# Reshaping a minibinder for Haemophilus ducreyi oligoribonuclease

The target is oligoribonuclease from Haemophilus ducreyi.

Target sequence: MNKLANQHLIWIDLEMTGLDPNQDRIIEIATIVTDKDLNILAKGPVLAVHQPNTLLSKMNEWCIKTHTANGLIERVKQSKLTERAAELQTLDFLKQWVMKGSSPICGNSVAQDKRFLYQYMPDLADYFHYRHLDVSTLKELARRWKPEILQQFSKKNSHLALDDIRESIEELKFYREHFIKLA

Starting minibinder: MDVLEYKFGQIAYKYLSKNLPEELKEEYLNKFGGDKFGYIFDEFENFLITNGYDYSNFEKYVKAFSKEYIKRAIKEYKKRQ

Co-folded model of the target and the binder:
């Protein structure tokens, strides 16, 4: 790694069967590594995680509709990956690009992702620095301090992990340009 | 997965499933779980900004937004008749 490797950022998105890690499970994980300036350096594996049909059928109607429409349900049914196998593949990727403990978890609403990682992918959870780089924090500040810029940026929110990560990175670039005053 | 978006989708979809006229469901309910959903959620977030983003009334605002979505759907459908 070069001398700036300890400033690389791990961007992550999870898709789940719902919001409660005690009842719900991970169905997709993707990661992207950027440098400190938000240039994409590498895209990690995009992994659908197998879950049993009994679990998938318990999702609410909106969740079933969304994950069916974007093709994720079919990928989950066909996948042979457990949560642990997906965790290991993700770690094998991250070890090539980011020193353990050097990057916060980056994305939108990452506290929710961290709850699921802590429970189902604890080695991956431990790979991050304990702090968060949560783009939704900037959204909440912009909503209160400069709400007029929020209508200038829109996301598809396709609920496919790789696409959603790219949109989170673009959202942070948007706030860097329109909301954050750099010297 | 965004928690606010998930809760919006769950509450709004349930409301629309019960309250949207049957002849409009194919066009307007399917958007709610399809590739147009992100734009609908952006509209809802703007609705929250207009109402001061009072999250203590989240479900109330989702239902109010959903009522306006139904009114808009009915108006658009009638224009095409």
């Amino acid at each position: 790694m070069n001398k700036l490797a300890n400033q690389h950022l791990i961007w992550i998105d999870l898709e789940m069967t719902g919001l409660d890690p005690n009842q719900d499970r991970i169905i997709e994980i993707a990661t992207i590594v950027t440098d400190k300036d938000l240039n994409i350096l590498a895209k990690g594996p995009v992994l659908a995680v197998h879950q049993p049909n009994t679990l998938l059928s318990k999702m609410n109607e909106w969740c079933i509709k969304t994950h069916t429409a974007n093709g994720l349900i079919e990928r989950v049914k066909q996948s042979k990956l457990t949560e642990r196998a997906a965790e290991l593949q993700t770690l094998d990727f991250l070890k090539q690009w980011v020193m353990k403990g050097s990057s916060p978890i980056c994305g939108n609403s990452v506290a929710q992702d961290k709850r699921f990682l802590y429970q189902y992918m604890p080695d991956l959870a431990d790979y991050f620095h304990y702090r968060h780089l949560d783009v939704s924090t900037l959204k909440e500040l912009a909503r209160r301090w400069k709400p007029e810029i929020l209508q200038q940026f829109s996301k598809k929110n396709s609920h496919l992990a790789l696409d959603d990560i790219r949109e989170s990175i673009e959202e942070l670039k948007f706030y860097r340009e329109h909301f954050i005053k750099l010297a | 997965m965004d928690v606010l978006e998930y809760k919006f989708g769950q509450i709004a979809y349930k409301y629309l499933s019960k309250n949207l006229p049957e002849e409009l469901k194919e066009e307007y309910l399917n958007k709610f779980g399809g590739d147009k959903f992100g734009y609908i959620f952006d509209e809802f977030e703007n609705f929250l900004i207009t109402n001061g983003y009072d999250y203590s009334n989240f479900e109330k605002y989702v239902k109010a937004f959903s009522k306006e979505y139904i009114k808009r759907a009915i108006k658009e459908y009638k224009k095409r008749q």

Every structure and binding outcome here comes from computation, not from experiment.

## Round 1: glutamate in place of Gln10

What does a negative charge do at position 10, in the binder's first helix? Predicted affinity increases slightly. Glutamate rests against the target's Asn60 just as glutamine does, so the contacts alone do not explain the gain. This variant becomes the parent, the best design so far and the base for further swaps.

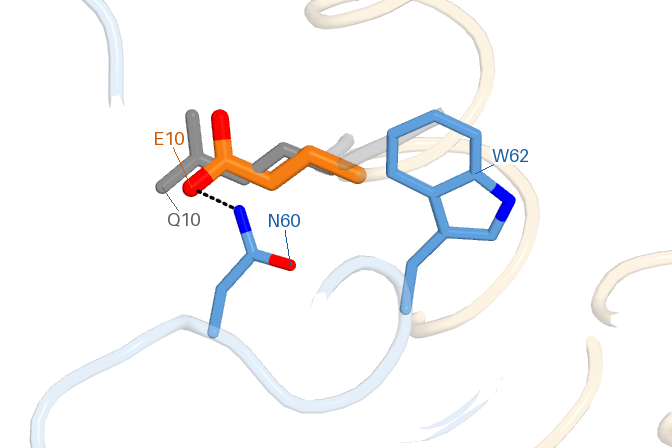
Glutamate in place of Gln10 near target Asn60 and Trp62, with the old side chain gray, the new one orange and target residues blue. Each close-up shows one of several predicted models, with close polar atoms joined by dashes; the discussion ignores those that don't recur across predictions.

## Round 2: leucine, valine and glycine in place of Phe32, Gly33 and Asp35

How does the binder respond to three swaps in its second helix and the following loop? Together they are predicted to improve binding, and all three pass into the new parent.

Val33 lies against target Lys65, which glycine only grazes. Leu32 keeps the backbone hydrogen bond to target Trp62 but gives up phenylalanine's packing there, and position 35 stays at the fringe of target Lys156. Binder Tyr13 and Asn30 each lose an interaction with Lys65. Valine's added nonpolar surface may be what helps, though this round cannot separate the swaps.

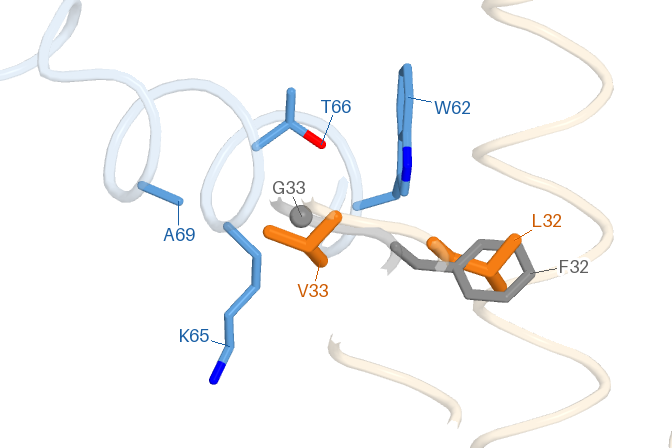
Valine in place of Gly33 and leucine in place of Phe32, with target Trp62, Lys65, Thr66 and Ala69.

## Round 3: phenylalanine in place of Tyr13

Does the hydroxyl on this first-helix tyrosine matter? Removing it is expected to reduce affinity, so the parent stays. The ring still meets target Glu61 and Trp62 and now reaches Lys65, while binder Met1 loses its packing with target Met16, and binder Tyr55 its hydrogen bond to target Arg143. A wholly nonpolar ring may be a poorer match for a patch with charged neighbors.

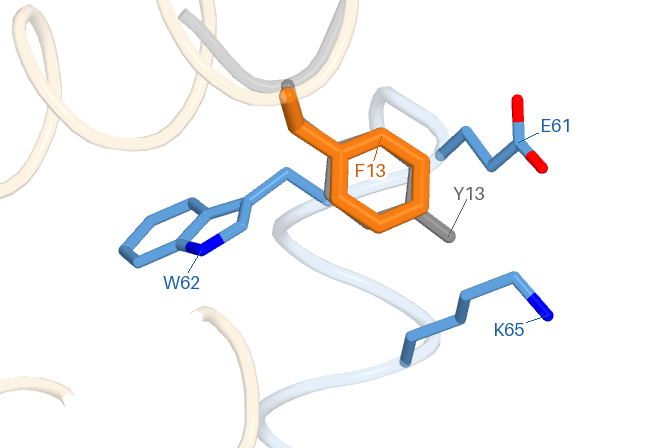
Phenylalanine in place of Tyr13, with target Glu61, Trp62 and Lys65.

## Round 4: proline, tyrosine and valine in place of Glu5, Glu10 and Tyr13

What if three positions along the first helix change at once? Predicted affinity decreases sharply, and the swaps are dropped. In the parent these residues touch target Asn157, Asn60, Glu61 and Trp62, but the variant cannot be placed reliably on the target. Proline tends to disrupt helices and valine lacks tyrosine's reach, although no single swap can be blamed.

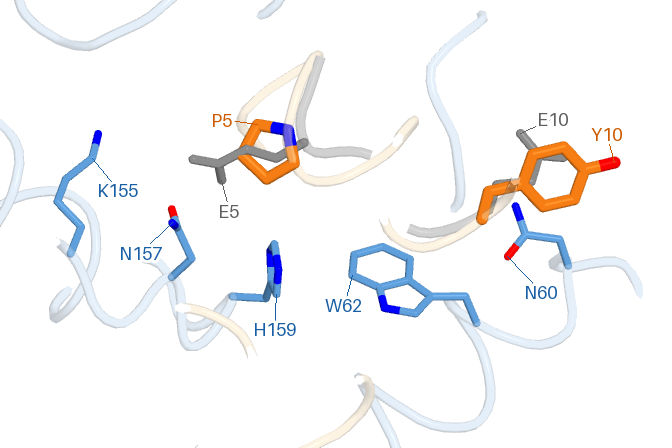
Proline in place of Glu5 and tyrosine in place of Glu10, with target residues including Asn60, Trp62 and Asn157.

## Round 5: tyrosine in place of Val33

How does a large ring fare at this second-helix position? It underperforms in silico, and valine stays. Tyrosine touches target Trp62 as well as Lys65, but binder Glu5 shifts from target Asn157 to Trp62 and His159, and binder Glu10 leaves target Asn60. The extra bulk may nudge the first helix out of its preferred seat.

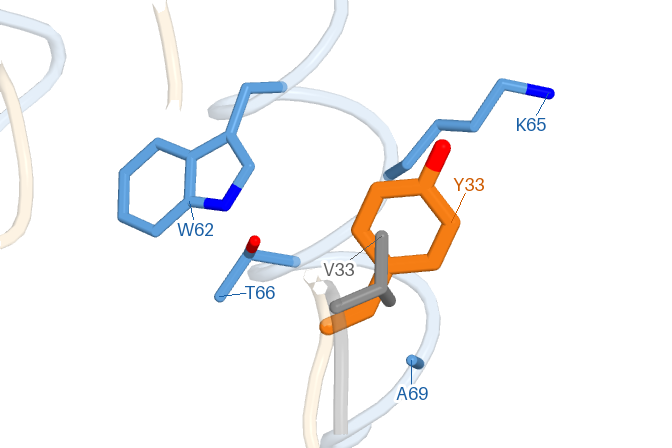
Tyrosine in place of Val33, with target Trp62, Lys65, Thr66 and Ala69.

## Round 6: glutamate, leucine and methionine in place of Tyr6, Lys7 and Gly9

What comes of rebuilding the middle of the first helix? The trio is predicted to destabilize the complex severely and is set aside.

In the parent, Tyr6 nestles among target Gly18, Leu19, Trp62 and Cys63 and hydrogen-bonds to Asn60. Binder Lys7 leans on that same leucine, and Gly9 skims the tryptophan. The variant has no trustworthy bound structure, so losing the ring and crowding position 9 are only plausible causes.

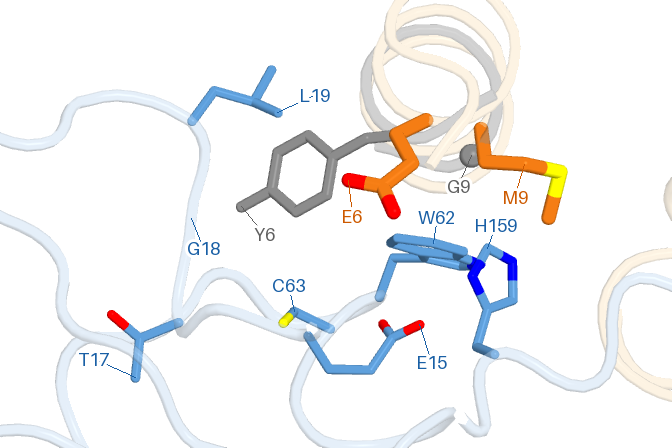
Glutamate in place of Tyr6 and methionine in place of Gly9, with target residues including Gly18, Leu19, Trp62 and Cys63.

## Round 7: arginine, lysine and aspartate in place of Met1, Asp2 and Glu45

What happens with a more positive N-terminus and a shorter acid in the third helix? The combination is expected to reduce affinity greatly, leaving the parent unchanged.

Met1 uses its backbone to hydrogen-bond with target Asp13 and Leu14, and it packs against Met16. Arg1 instead bonds to target Ser109 and sits near the like charges of Lys139 and Lys155. Lys2 takes over the contacts with target Leu14 and Met16 and forms salt bridges to Asp113 and Asp13. Asp45 keeps the bridge to target Lys139 but loses the one to Arg143. The terminus appears to slip by a residue, which may explain why binder Val3 and Lys7 let go of target Leu19.

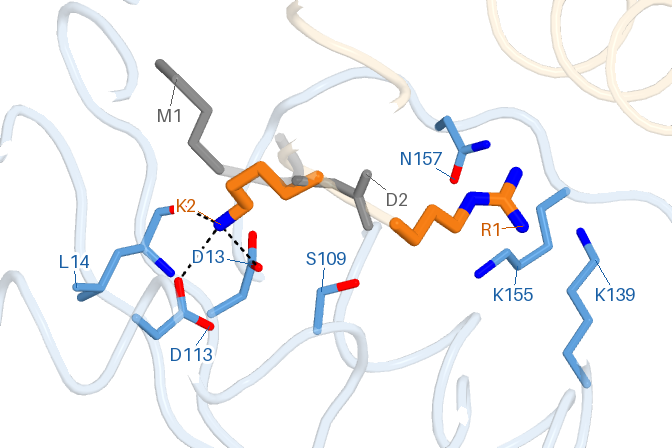
Arginine in place of Met1 and lysine in place of Asp2, with the parent overlaid on the new pose near target Asp13, Leu14, Ser109, Asp113, Lys139 and Lys155.

## Round 8: serine in place of Phe37

Can a small polar residue stand in for this third-helix ring? The swap is predicted to impair binding and is not kept. Phenylalanine spans target Trp62, Asn157 and His159, whereas serine offers just a hydrogen bond to the Asn157 backbone. That bond probably cannot repay the lost packing, even with binder Tyr39 now touching target Ser154 and Lys156.

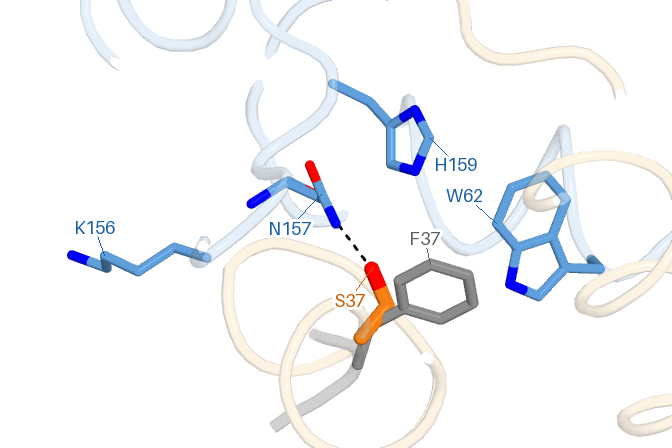
Serine in place of Phe37, with target Trp62, Lys156, Asn157 and His159.

## Round 9: lysine in place of Tyr6

What does changing Tyr6 alone do? Predicted affinity decreases steeply, so tyrosine remains. No dependable binding mode emerges for the variant. A flexible, charged chain is presumably a poor substitute for a flat ring that fits among target Gly18, Leu19, Trp62 and Cys63 while bonding to Asn60.

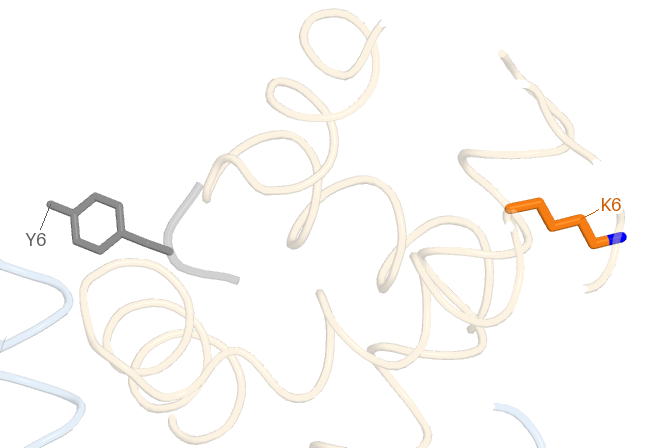
Lysine in place of Tyr6, with the parent overlaid on the new pose.

## Round 10: leucine in place of Gly9

What if this first-helix glycine gains a hydrophobic side chain? The swap is predicted to destabilize the complex strongly, and the parent keeps glycine. Leucine does press against target Trp62, which glycine hardly reaches. However, binder Met1 moves from target Asp13 and Met16 toward Glu15, Trp62 and His159. Glycine's value may be the room it leaves, letting the helix sit close without displacing the N-terminus.

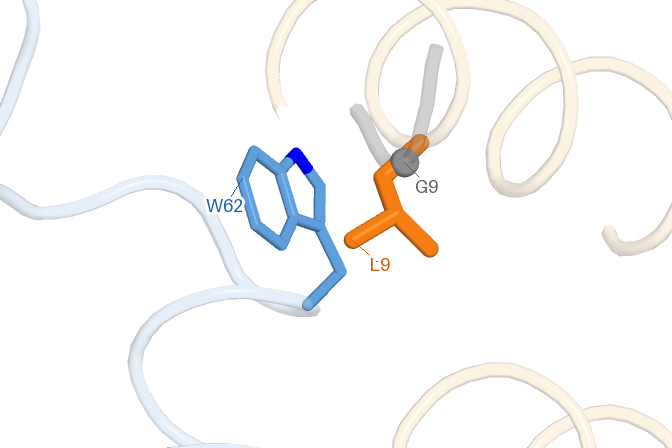
Leucine in place of Gly9, beside target Trp62.

## Round 11: histidine in place of Tyr13

How does a smaller, polar ring compare with tyrosine? It underperforms slightly in silico and is not adopted. Histidine retains the contacts with target Glu61 and Trp62 and adds Lys65, while hydrogen bonds to target Ser154 and Arg143 disappear elsewhere. The penalty is milder than phenylalanine's, consistent with a site that prefers a ring bearing a polar group.

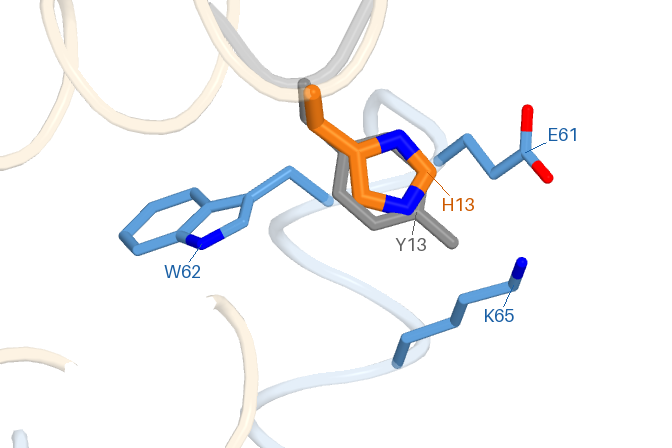
Histidine in place of Tyr13, with target Glu61, Trp62 and Lys65.

## Round 12: phenylalanine in place of Leu32

Does restoring the starting residue at position 32 make a difference? Predicted affinity is essentially unchanged, and leucine stays. Phenylalanine regains its packing with target Trp62, but both residues make the same backbone hydrogen bond to it. This suggests that the gain in round 2 owes more to Val33, Gly35 or both.

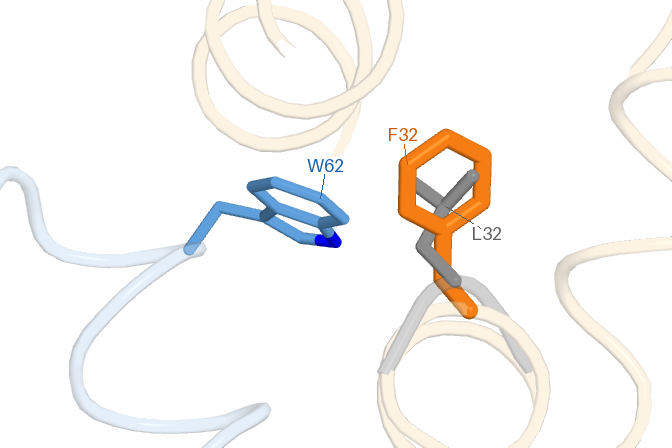
Phenylalanine in place of Leu32, beside target Trp62.

## Round 13: aspartate in place of Tyr55

What does an acid do at this loop position near target Arg143? It is expected to reduce affinity a little, so the parent stands. Tyrosine lies against the arginine and hydrogen-bonds to it, while aspartate makes no lasting contact with the target. Despite its complementary charge, it is probably too short to reach.

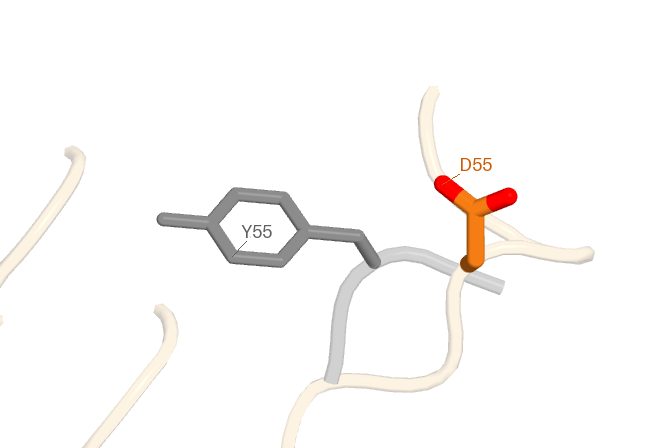
Aspartate in place of Tyr55, with the parent overlaid on the new pose.

## Round 14: lysine in place of Glu5

What follows from reversing a charge early in the first helix? The swap is expected to enhance affinity slightly, and Lys5 joins the parent.

Glutamate touches and hydrogen-bonds to target Asn157, whereas lysine merely brushes target Trp62. Binder Phe37, Gly38 and Asp42 also lose interactions with the target loop running from Ser154 to Asn157. These contacts do not explain the gain. Longer-range electrostatics might contribute, but that is a guess.

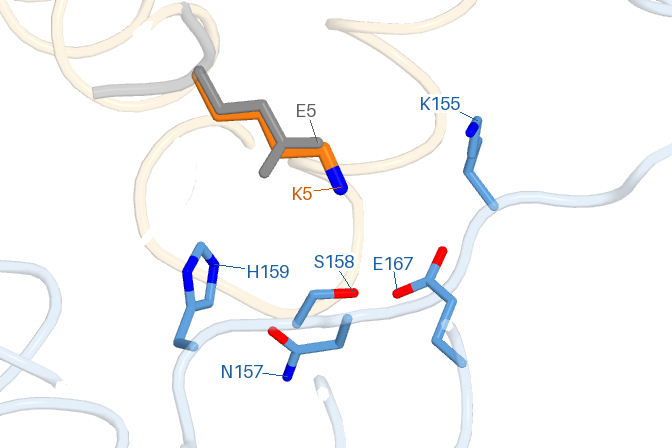
Lysine in place of Glu5, with target Lys155, Asn157, Ser158, His159 and Glu167.

## Round 15: leucine in place of Val3

How does one more carbon sit at the start of the first helix? Predicted affinity decreases, and valine is retained. Valine touches both Leu19 and Gln112 on the target, while leucine holds only Leu19. The compact, branched shape seems to fit better between them, and regained hydrogen bonds to target Ser154 and Lys156 do not make up the difference.

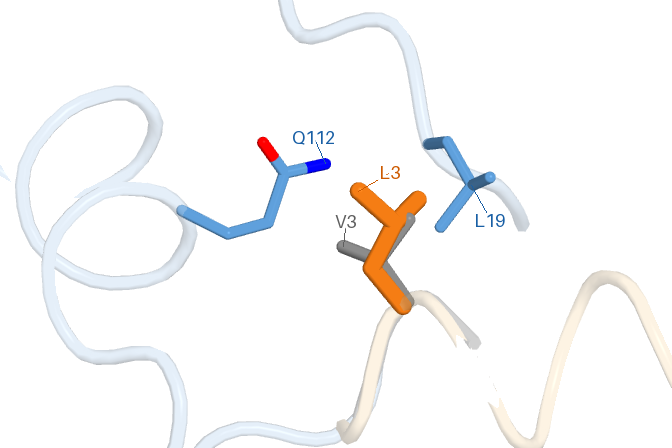
Leucine in place of Val3, with target Leu19 and Gln112.

## Round 16: glutamine, threonine and tryptophan in place of Lys5, Glu10 and Glu45

What if three charged residues turn neutral? The variant performs about as well as the parent in silico and does not replace it. Gln5 hydrogen-bonds to target Asn157 and touches His159, and Thr10 adds a hydrogen bond to target Asn60. Trp45 trades the salt bridge with target Lys139 for packing against Lys139 and Arg143. Gains and losses may cancel, or these positions may simply be tolerant.

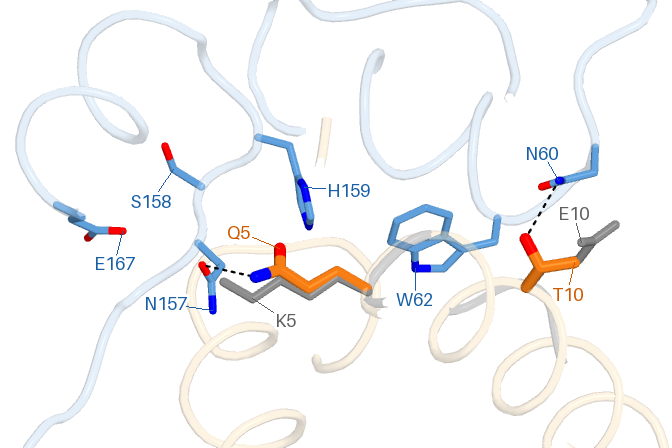
Glutamine in place of Lys5 and threonine in place of Glu10, with target residues including Asn60, Asn157 and His159.

## Round 17: tyrosine in place of Phe41

Does adding a hydroxyl to this third-helix ring matter? Predicted binding holds about level, and the parent keeps phenylalanine. Neither residue makes a persistent contact with the target, which probably explains the indifference.

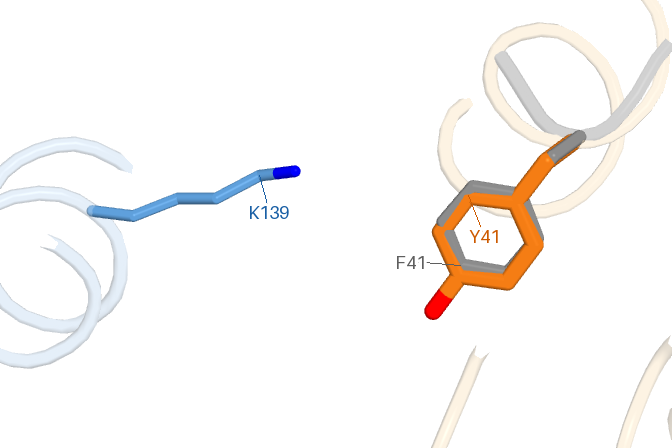
Tyrosine in place of Phe41, with target Lys139.

## Round 18: isoleucine, glutamine and asparagine in place of Met1, Val3 and Glu10

How do a branched first residue and two amides fare together? They are predicted to impair binding, and none is carried forward. Ile1 still touches target Met16, but its backbone bonds to Asp113 instead of Asp13 and Leu14. Gln3 keeps target Leu19 and loses Gln112, while Asn10 stays against target Asn60. A disturbed N-terminus is a plausible cause, though the swaps are not tested separately.

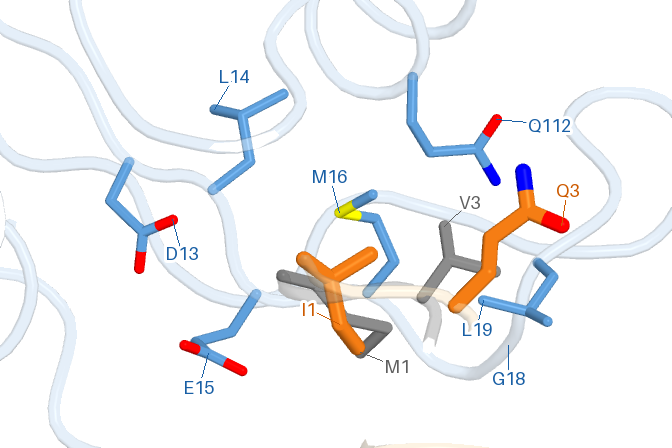
Isoleucine in place of Met1 and glutamine in place of Val3, with target residues including Asp13, Leu14, Met16, Leu19 and Gln112.

## Round 19: leucine, tyrosine and tryptophan in place of Tyr13, Gly38 and Asp42

What happens when the first helix gives up a ring and the third gains two? The set is predicted to destabilize the complex, so the parent stays.

Leu13 keeps the contacts with target Glu61 and Trp62. At two positions that scarcely meet the target in the parent, Tyr38 bonds to target Asp164, and Trp42 lies against target Lys139, Phe153, Ser154 and Glu171 and bonds to Glu167. Yet binder Met1 loses its bond to target Asp13, and binder Phe37 leaves target His159. Those losses, or the missing ring at position 13, may outweigh the added surface.

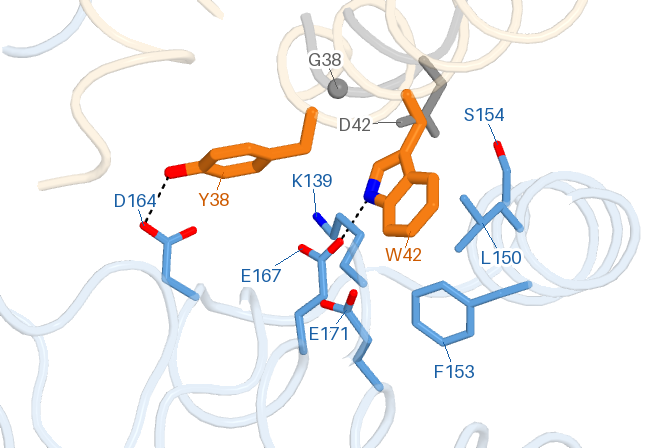
Tryptophan in place of Asp42 and tyrosine in place of Gly38, with target residues including Lys139, Phe153, Asp164 and Glu167.

## The resulting design

The best design overall is the parent from round 14. It has lysine in place of Glu5, glutamate in place of Gln10, leucine in place of Phe32, valine in place of Gly33 and glycine in place of Asp35. It far outperforms the starting binder in silico, and its interface is predicted with confidence.

Final sequence: MDVLKYKFGEIAYKYLSKNLPEELKEEYLNKLVGGKFGYIFDEFENFLITNGYDYSNFEKYVKAFSKEYIKRAIKEYKKRQ

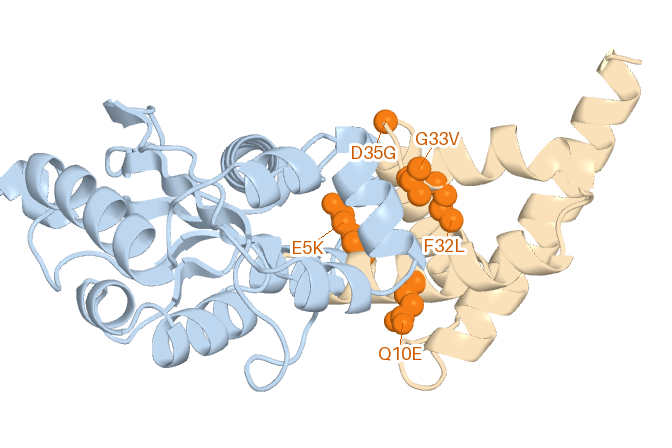
The whole final complex, with the target pale blue, the binder pale orange and side chains that differ from the start as orange spheres.

## What this target wants from a binder

The predictions favor a binder built around the target's Trp62 and Leu19. On the binder, that means tyrosine at position 6 to fit against both and bond to target Asn60, with glycine at 9 to leave room. Position 13 does best with a polar aromatic ring, preferably tyrosine, and position 37 with phenylalanine against target Trp62 and His159.

They also favor an undisturbed N-terminus, with the Met1 backbone bonded to target Asp13 and Leu14, a compact Val3 between target Leu19 and Gln112, and Lys7 alongside that leucine. Valine at 33 suits target Lys65, and tyrosine at 55 is mildly preferred to aspartate. Lys5 and Glu10 bring small predicted gains, while positions 32 and 41 accept the similar residues tried. Glu45 pairs with target Lys139, although one combination replaces it at no net predicted cost.

The swaps to avoid, on these predictions, put charge at position 6, extra bulk at 3, 9 or 33, or a small polar residue at 37. New contacts deserve caution whenever they come with a shifted N-terminus or first helix.